# Recognition of an ABM domain-containing protein by a nanobody

The target was a small protein containing an ABM (antibiotic biosynthesis monooxygenase) domain, and the binder was a nanobody (VHH).

Target sequence: MGIMVDFRVKPGCWEAFNAHIRTHAAATLAEEPGCERFDVLQPLGADGKPDHGRIMLCEIYRDMAAFDAHRANPRMPSVAAGSKDLLAGRELTVCELA

Starting nanobody: ELQLVESGGGLVQAGGSLTVSCAASGRPITEFIMGWSRQAPGKERELVAGISRDGSPYYADTVKGRFTISRDNAKNTLYLQMNSLKPEDTAMYYCAAIEAIGLADSVFYWGQGTQVTVSG

Co-folded model of the target and the binder:
Amino acid sequence: MGIMVDFRVKPGCWEAFNAHIRTHAAATLAEEPGCERFDVLQPLGADGKPDHGRIMLCEIYRDMAAFDAHRANPRMPSVAAGSKDLLAGRELTVCELA
Amino acid sequence: ELQLVESGGGLVQAGGSLTVSCAASGRPITEFIMGWSRQAPGKERELVAGISRDGSPYYADTVKGRFTISRDNAKNTLYLQMNSLKPEDTAMYYCAAIEAIGLADSVFYWGQGTQVTVSG
């Protein structure tokens, strides 16, 4: 199953959030055998340059139990706490793989 | 209000077996993603095994094949059967219930933990 996340990053917070979320991505891949992909994607603006107001995730989990294990990872409250003051918003979409 | 109480921890020889239990009260455990996490001294808490609301289990690679998570819905109790124990399994074992709030958020409920010590 696939998870798409679209973060809205607060002005001036890109470097801190980028570092934070890349650490989370690496830890998830290392700790969770049910996590098949965890990509951090940097959206580009219309000018082709990075849009530091946004960061996106593409996550692939083997099945629902693997995604539930991700949600049950005891690091998740800490990841959320470290993100809270850096983000203006977050949207998450749960997907089937085509 | 959900309350979780772990029991069954203790001292065991390497290669031995132990079962830890988590008695839940206040709400049915079938409403939650249930899990066992452990924390060794100087380390971060790590998920060891989980069970989805539909009963599907998940295991960390370090315990797969040795540990079995299960639940008894009638007794509102979660179990972790630990076989072939190794000294590196020594940790405080915590029961957790995770309540999903929509798609994005979760609320964690924790027990106080039960100590498992594996001597070589």

The site centred on a largely helical stretch of the target from Ala65 to Pro77, where alanines, prolines and Met76 lay among the charged Asp68 and Arg71. Pro33 in a loop and Arg90 on a strand extended it. Residues are numbered sequentially along each chain, not by an antibody scheme.

All structures and outcomes here were computed, with no affinity measurements behind them. Each trial was compared with the template, the best design up to that point.

## CDR2 opposite target Asp68

Trial 1 assessed Ser52→Arg, and the binder was predicted to fall far short of the template. In the starting design, this CDR2 serine lay against target Asp68 and hydrogen-bonded to it. Arginine might seem a natural partner for a carboxylate, but the variant could not be placed reliably on the target. Its side chain may have been too long for the space.

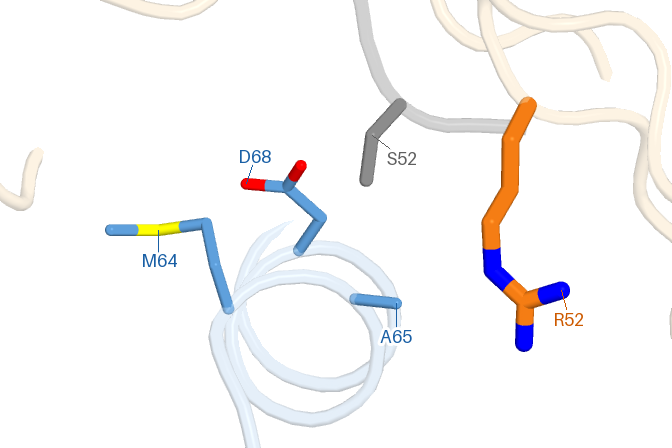
Ser52→Arg near target Met64, Ala65 and Asp68, with the old side chain gray, the new one orange and target residues blue. The close-ups each come from a single predicted structure, whose polar contacts are dashed; the text goes by what most predictions agree on, which may be fewer bonds.

With Ser52→Asn applied in trial 2, predicted binding was reduced. The nanobody adopted a different pose, in which the asparagine touched target Thr93 and hydrogen-bonded to the backbone of Val94. Even a modestly larger polar residue thus failed to reproduce the serine's bond to target Asp68.

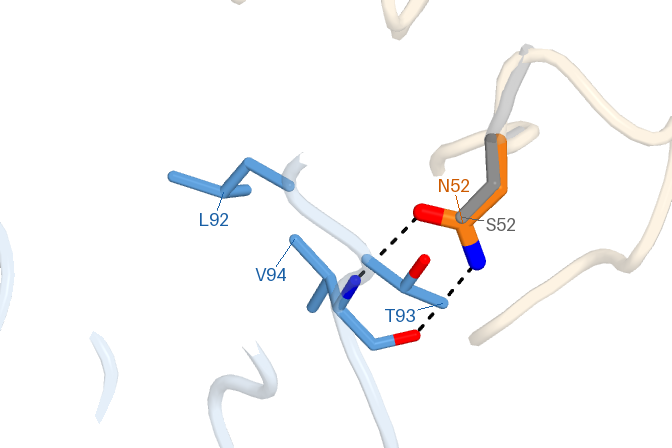
Ser52→Asn near target Leu92, Thr93 and Val94, with the old binder laid onto the new pose.

In trial 3, modelled engagement of the target by the Ser52→His variant waned. Histidine rested on target Ala65 instead of bonding to Asp68. Elsewhere, binder Ile33 shifted from target Arg71 to Ala72, and binder Leu47 left target Ala69 and Ala72 for Pro74, which binder Ser37 also reached. The ring apparently disturbed the fit well beyond its own position.

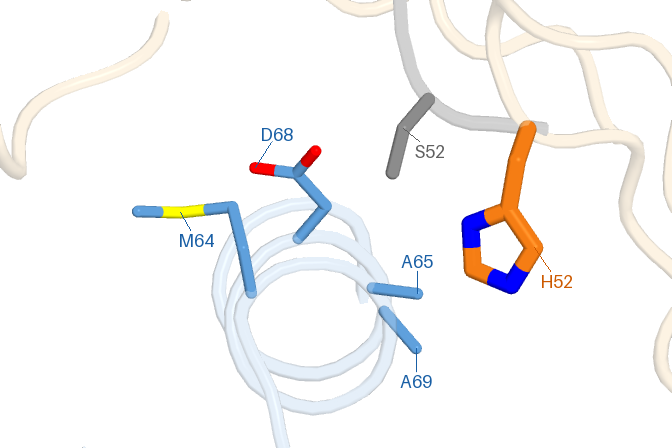
Ser52→His near target Met64, Ala65, Asp68 and Ala69.

## CDR3 around target Met76

For Phe108→Tyr, in trial 4, the computed verdict was much worse. The phenylalanine, in CDR3, had nestled against target Ala72, Asn73, Met76 and Pro77, whereas the variant had no dependable binding geometry. Tyrosine adds only a hydroxyl, so this mostly nonpolar patch probably lacked either room or a hydrogen-bonding partner for it.

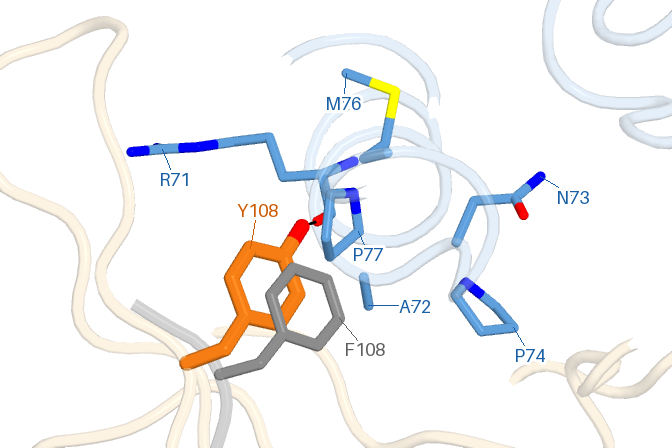
Phe108→Tyr with target Arg71 to Pro74, Met76 and Pro77.

With Ser106→Leu, the binder of trial 5 was expected to grip the target better. The CDR3 serine had only grazed target Arg71, while leucine packed against both Arg71 and Met76. An arginine's hydrocarbon stem and a methionine both suit a nonpolar neighbour. Covering them plausibly outweighed the packing lost between binder Ser52 and target Asp68, and between binder Tyr58 and target Pro33. This variant became the template.

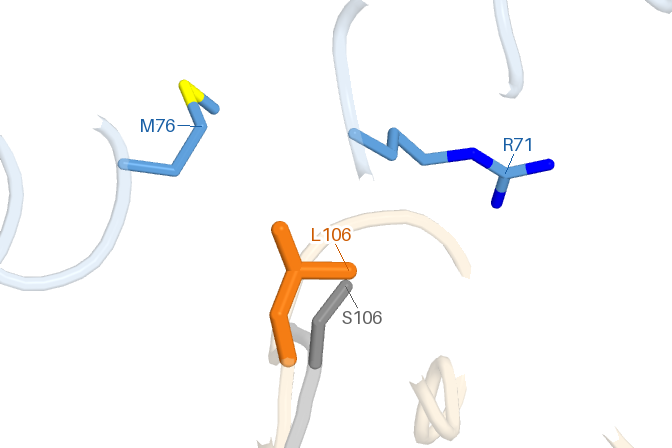
Ser106→Leu beside target Arg71 and Met76.

Trial 6 examined Phe108→Asp, which in prediction underperformed the new template by a wide margin. The ring's contacts with target Ala72, Asn73, Met76 and Pro77 gave way to an uncertain pose. A short carboxylate would cover little of that surface and is costly to strip of water.

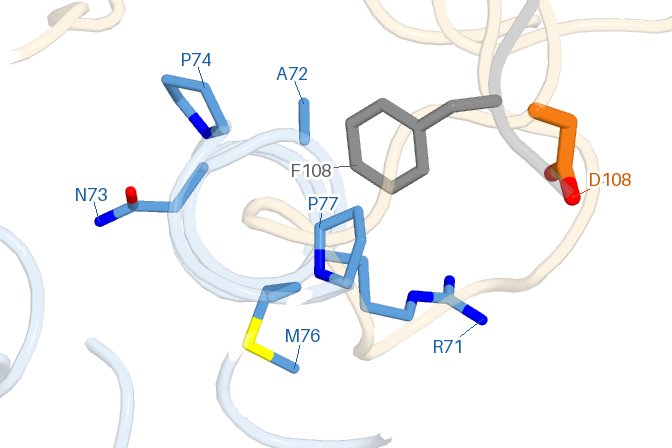
Phe108→Asp laid onto the earlier pose, near target Ala72, Asn73, Met76 and Pro77.

## The alanine-rich helix and the neighbouring strand

Once Tyr58→Phe was applied in trial 7, predicted binding was enhanced. In the template, this CDR2 tyrosine lay on target Ala65, Ala66 and Ala69. Phenylalanine kept Ala65 and Ala69, gave up Ala66 and reached Asp68 and Ala72. Alanines leave a helix face flat and nonpolar, and the ring seemingly settled there more comfortably without its hydroxyl. The mutation joined Leu106 in the template.

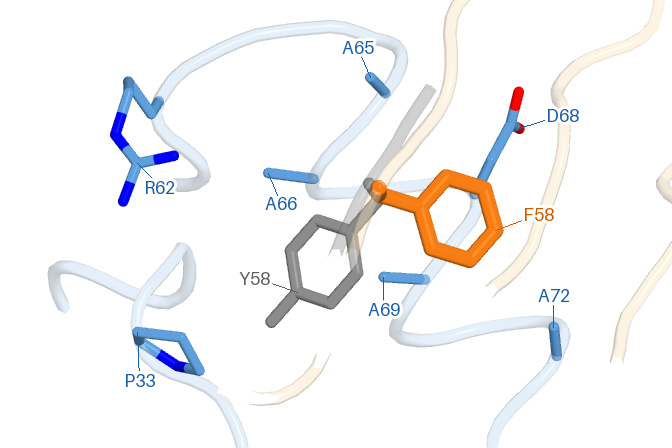
Tyr58→Phe with target Ala65, Ala66, Asp68, Ala69 and Ala72.

In trial 8, computed engagement by the Ala104→Gly variant persisted essentially unchanged. The CDR3 alanine had touched target Leu92, whereas glycine made a backbone hydrogen bond to target Arg90. One interaction with the strand may have offset the other, and the template retained alanine.

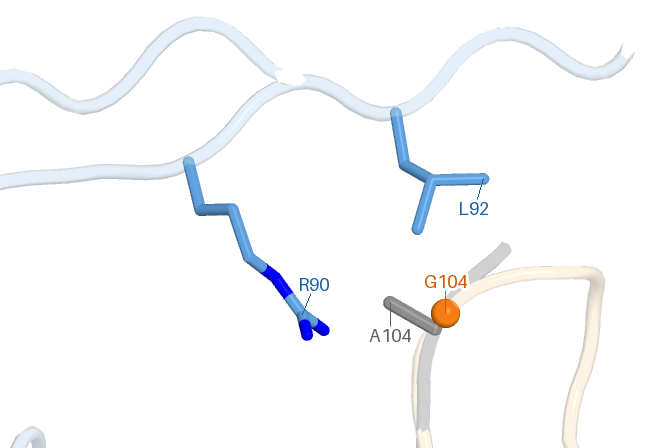
Ala104→Gly beside target Arg90 and Leu92.

## CDR1 and CDR2 along the helix

Trial 9 repeated Ser52→Arg on the current template, and the prediction was again far worse. The serine had still been hydrogen-bonded to target Asp68, and with arginine no convincing complex emerged. Phe58 and Leu106 in the binder evidently did not make it any easier to accommodate.

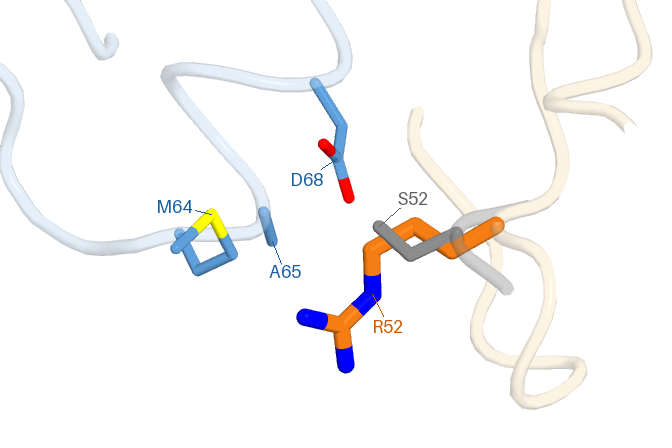
Ser52→Arg near target Met64, Ala65 and Asp68.

With Phe58→Met, in trial 10, the binder's modelled grip was much weaker. Methionine kept target Ala65 and Ala69 but lost Asp68 and Ala72, although binder Ser52 regained its packing against Asp68. A flexible chain was probably a poor substitute for a rigid, flat ring on so shallow a surface.

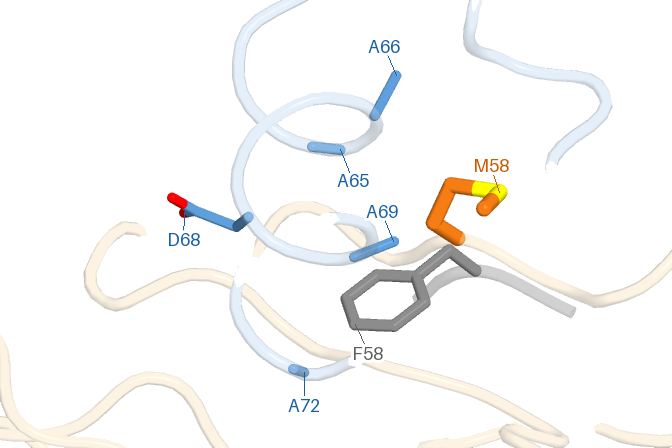
Phe58→Met with target Ala65, Ala66, Asp68, Ala69 and Ala72.

Trial 11 tested Ile33→Arg, and the binder was predicted to perform far below the template. The CDR1 isoleucine had leaned on target Asp68 and Arg71, and its replacement left the pose unresolved. Any attraction to Asp68 may have been outweighed by crowding and by repulsion from Arg71. Charged target residues do not necessarily call for a charged partner.

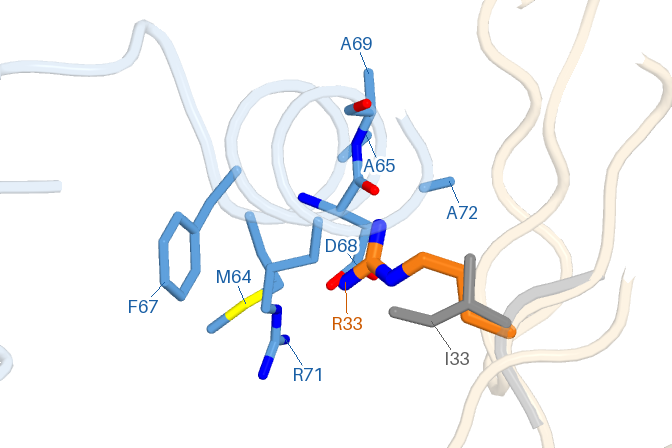
Ile33→Arg laid onto the earlier pose, with target residues including Asp68, Arg71 and Ala72.

## Side chains surrounding target Ala72

With Phe108→Asn in place for trial 12, binding was expected to be reduced. Asparagine held on to target Pro77 but lost Ala72, Asn73 and Met76. The small polar amide presumably could not span the patch as the ring had.

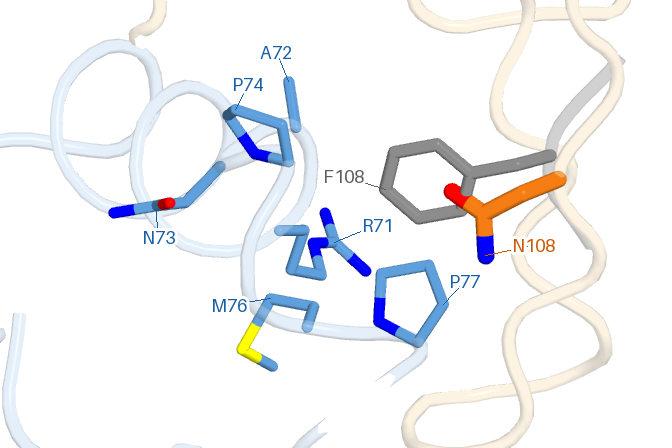
Phe108→Asn near target Ala72, Asn73, Met76 and Pro77.

Predicted engagement by the Phe58→Val variant of trial 13 fell sharply. Valine reached only target Ala69, leaving Ala65, Asp68 and Ala72, while binder Ser52 again packed against Asp68. Together with the methionine result, this suggested that position 58 needed the breadth of a ring as well as nonpolar character.

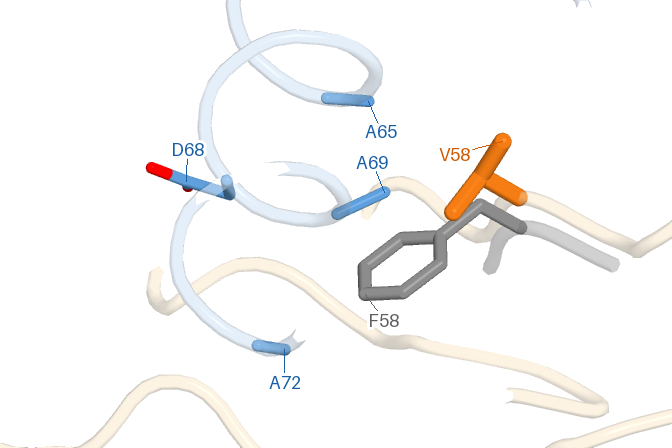
Phe58→Val with target Ala65, Asp68, Ala69 and Ala72.

For Phe108→Val, in trial 14, the computed call was worse. Valine scarcely brushed target Pro77 and made none of the ring's other contacts. Its chemistry suited the patch, but it was probably too short to cover it.

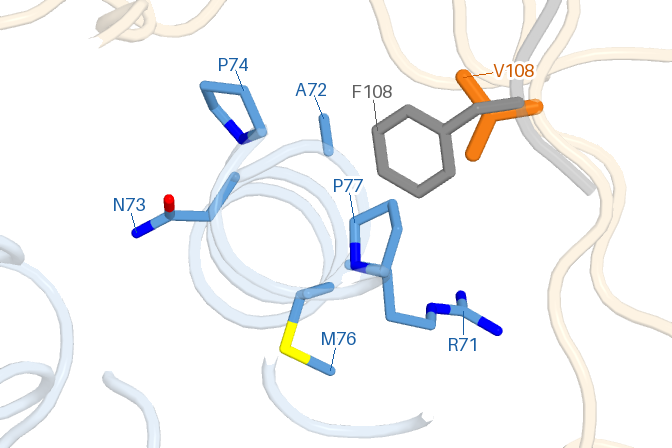
Phe108→Val near target Ala72, Asn73, Met76 and Pro77.

With Ile98→Asp, the binder of trial 15 was predicted to hold the target far less well. This CDR3 isoleucine had sat against target Ala72, and the aspartate variant found no trustworthy pose. An alanine methyl group offers nothing to stabilize a charge, so the cost of burying one was a likely cause.

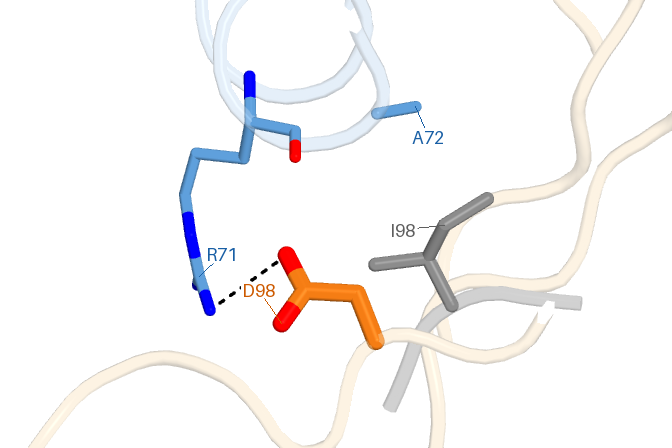
Ile98→Asp beside target Arg71 and Ala72.

Trial 16 assessed Phe108→Met, and the modelled binder underperformed the template. Methionine retained target Ala72 and Pro77 and added Pro74, but lost Asn73 and Met76. It had the length to cross the patch, yet apparently could not replace the aromatic face.

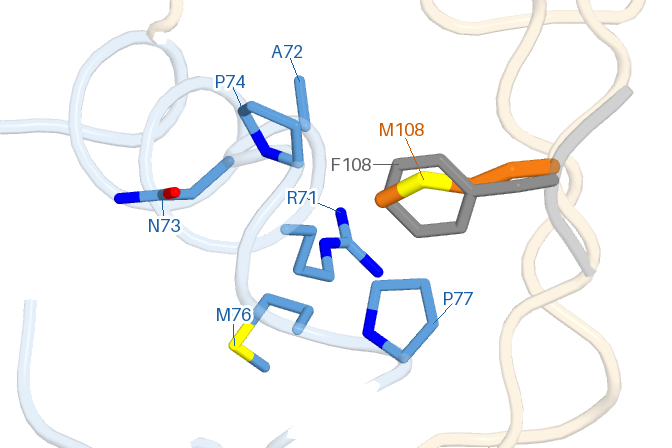
Phe108→Met with target Arg71 to Pro74, Met76 and Pro77.

With Phe108→Ile applied in trial 17, predicted binding was greatly reduced. Of the ring's target partners, only Pro77 remained, which again suggested that hydrophobicity alone was insufficient. The contacts did not explain why isoleucine fared worse than valine or asparagine.

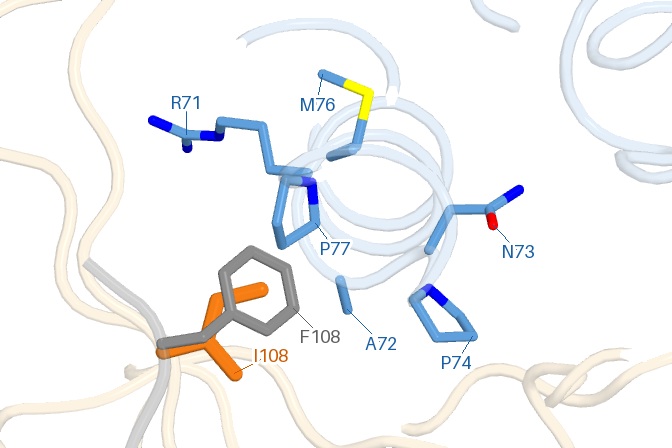
Phe108→Ile near target Ala72, Asn73, Met76 and Pro77.

## The interface as a whole

The best design in the series carried Tyr58→Phe/Ser106→Leu. It was predicted to bind far better than the starting nanobody, and its interface was modelled with confidence.

Final nanobody: ELQLVESGGGLVQAGGSLTVSCAASGRPITEFIMGWSRQAPGKERELVAGISRDGSPFYADTVKGRFTISRDNAKNTLYLQMNSLKPEDTAMYYCAAIEAIGLADLVFYWGQGTQVTVSG

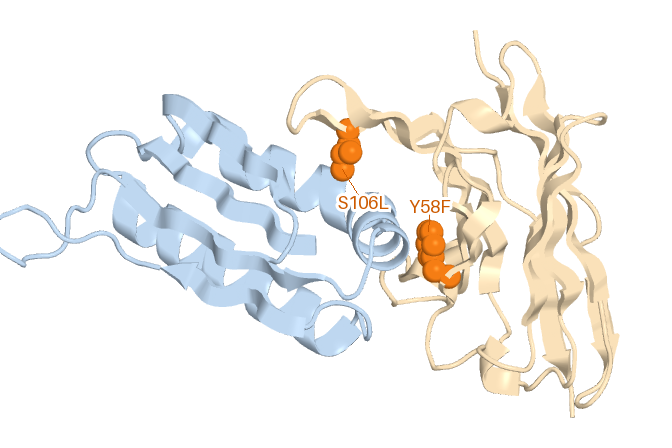
The final complex, with the target pale blue, the binder pale orange and the side chains of Tyr58→Phe/Ser106→Leu as orange spheres.

The predictions favored a binder that covered the target's helical stretch with closely fitted nonpolar side chains. Phenylalanine was preferred at binder position 58, along the target face from Ala65 to Ala72, and at 108, against target Ala72, Asn73, Met76 and Pro77. Leucine at 106 suited target Arg71 and Met76. Isoleucine was favored at 33 and 98, although each was compared only with a charged residue. Position 52 did best with a small serine hydrogen-bonded to target Asp68, while 104 accepted alanine or glycine.

Other contacts were present but untested. Binder Asp105 formed a salt bridge with target Arg90. In the nanobody framework, Arg45 and Trp110 met target Pro74, Leu47 met target Ala69 and Ala72, and Asp61 met target Pro33.

The predictions argued against larger residues at binder position 52, arginine at 33, aspartate at 98 and non-aromatic side chains at 58 or 108. At 108, even the added hydroxyl of tyrosine was strongly disfavored.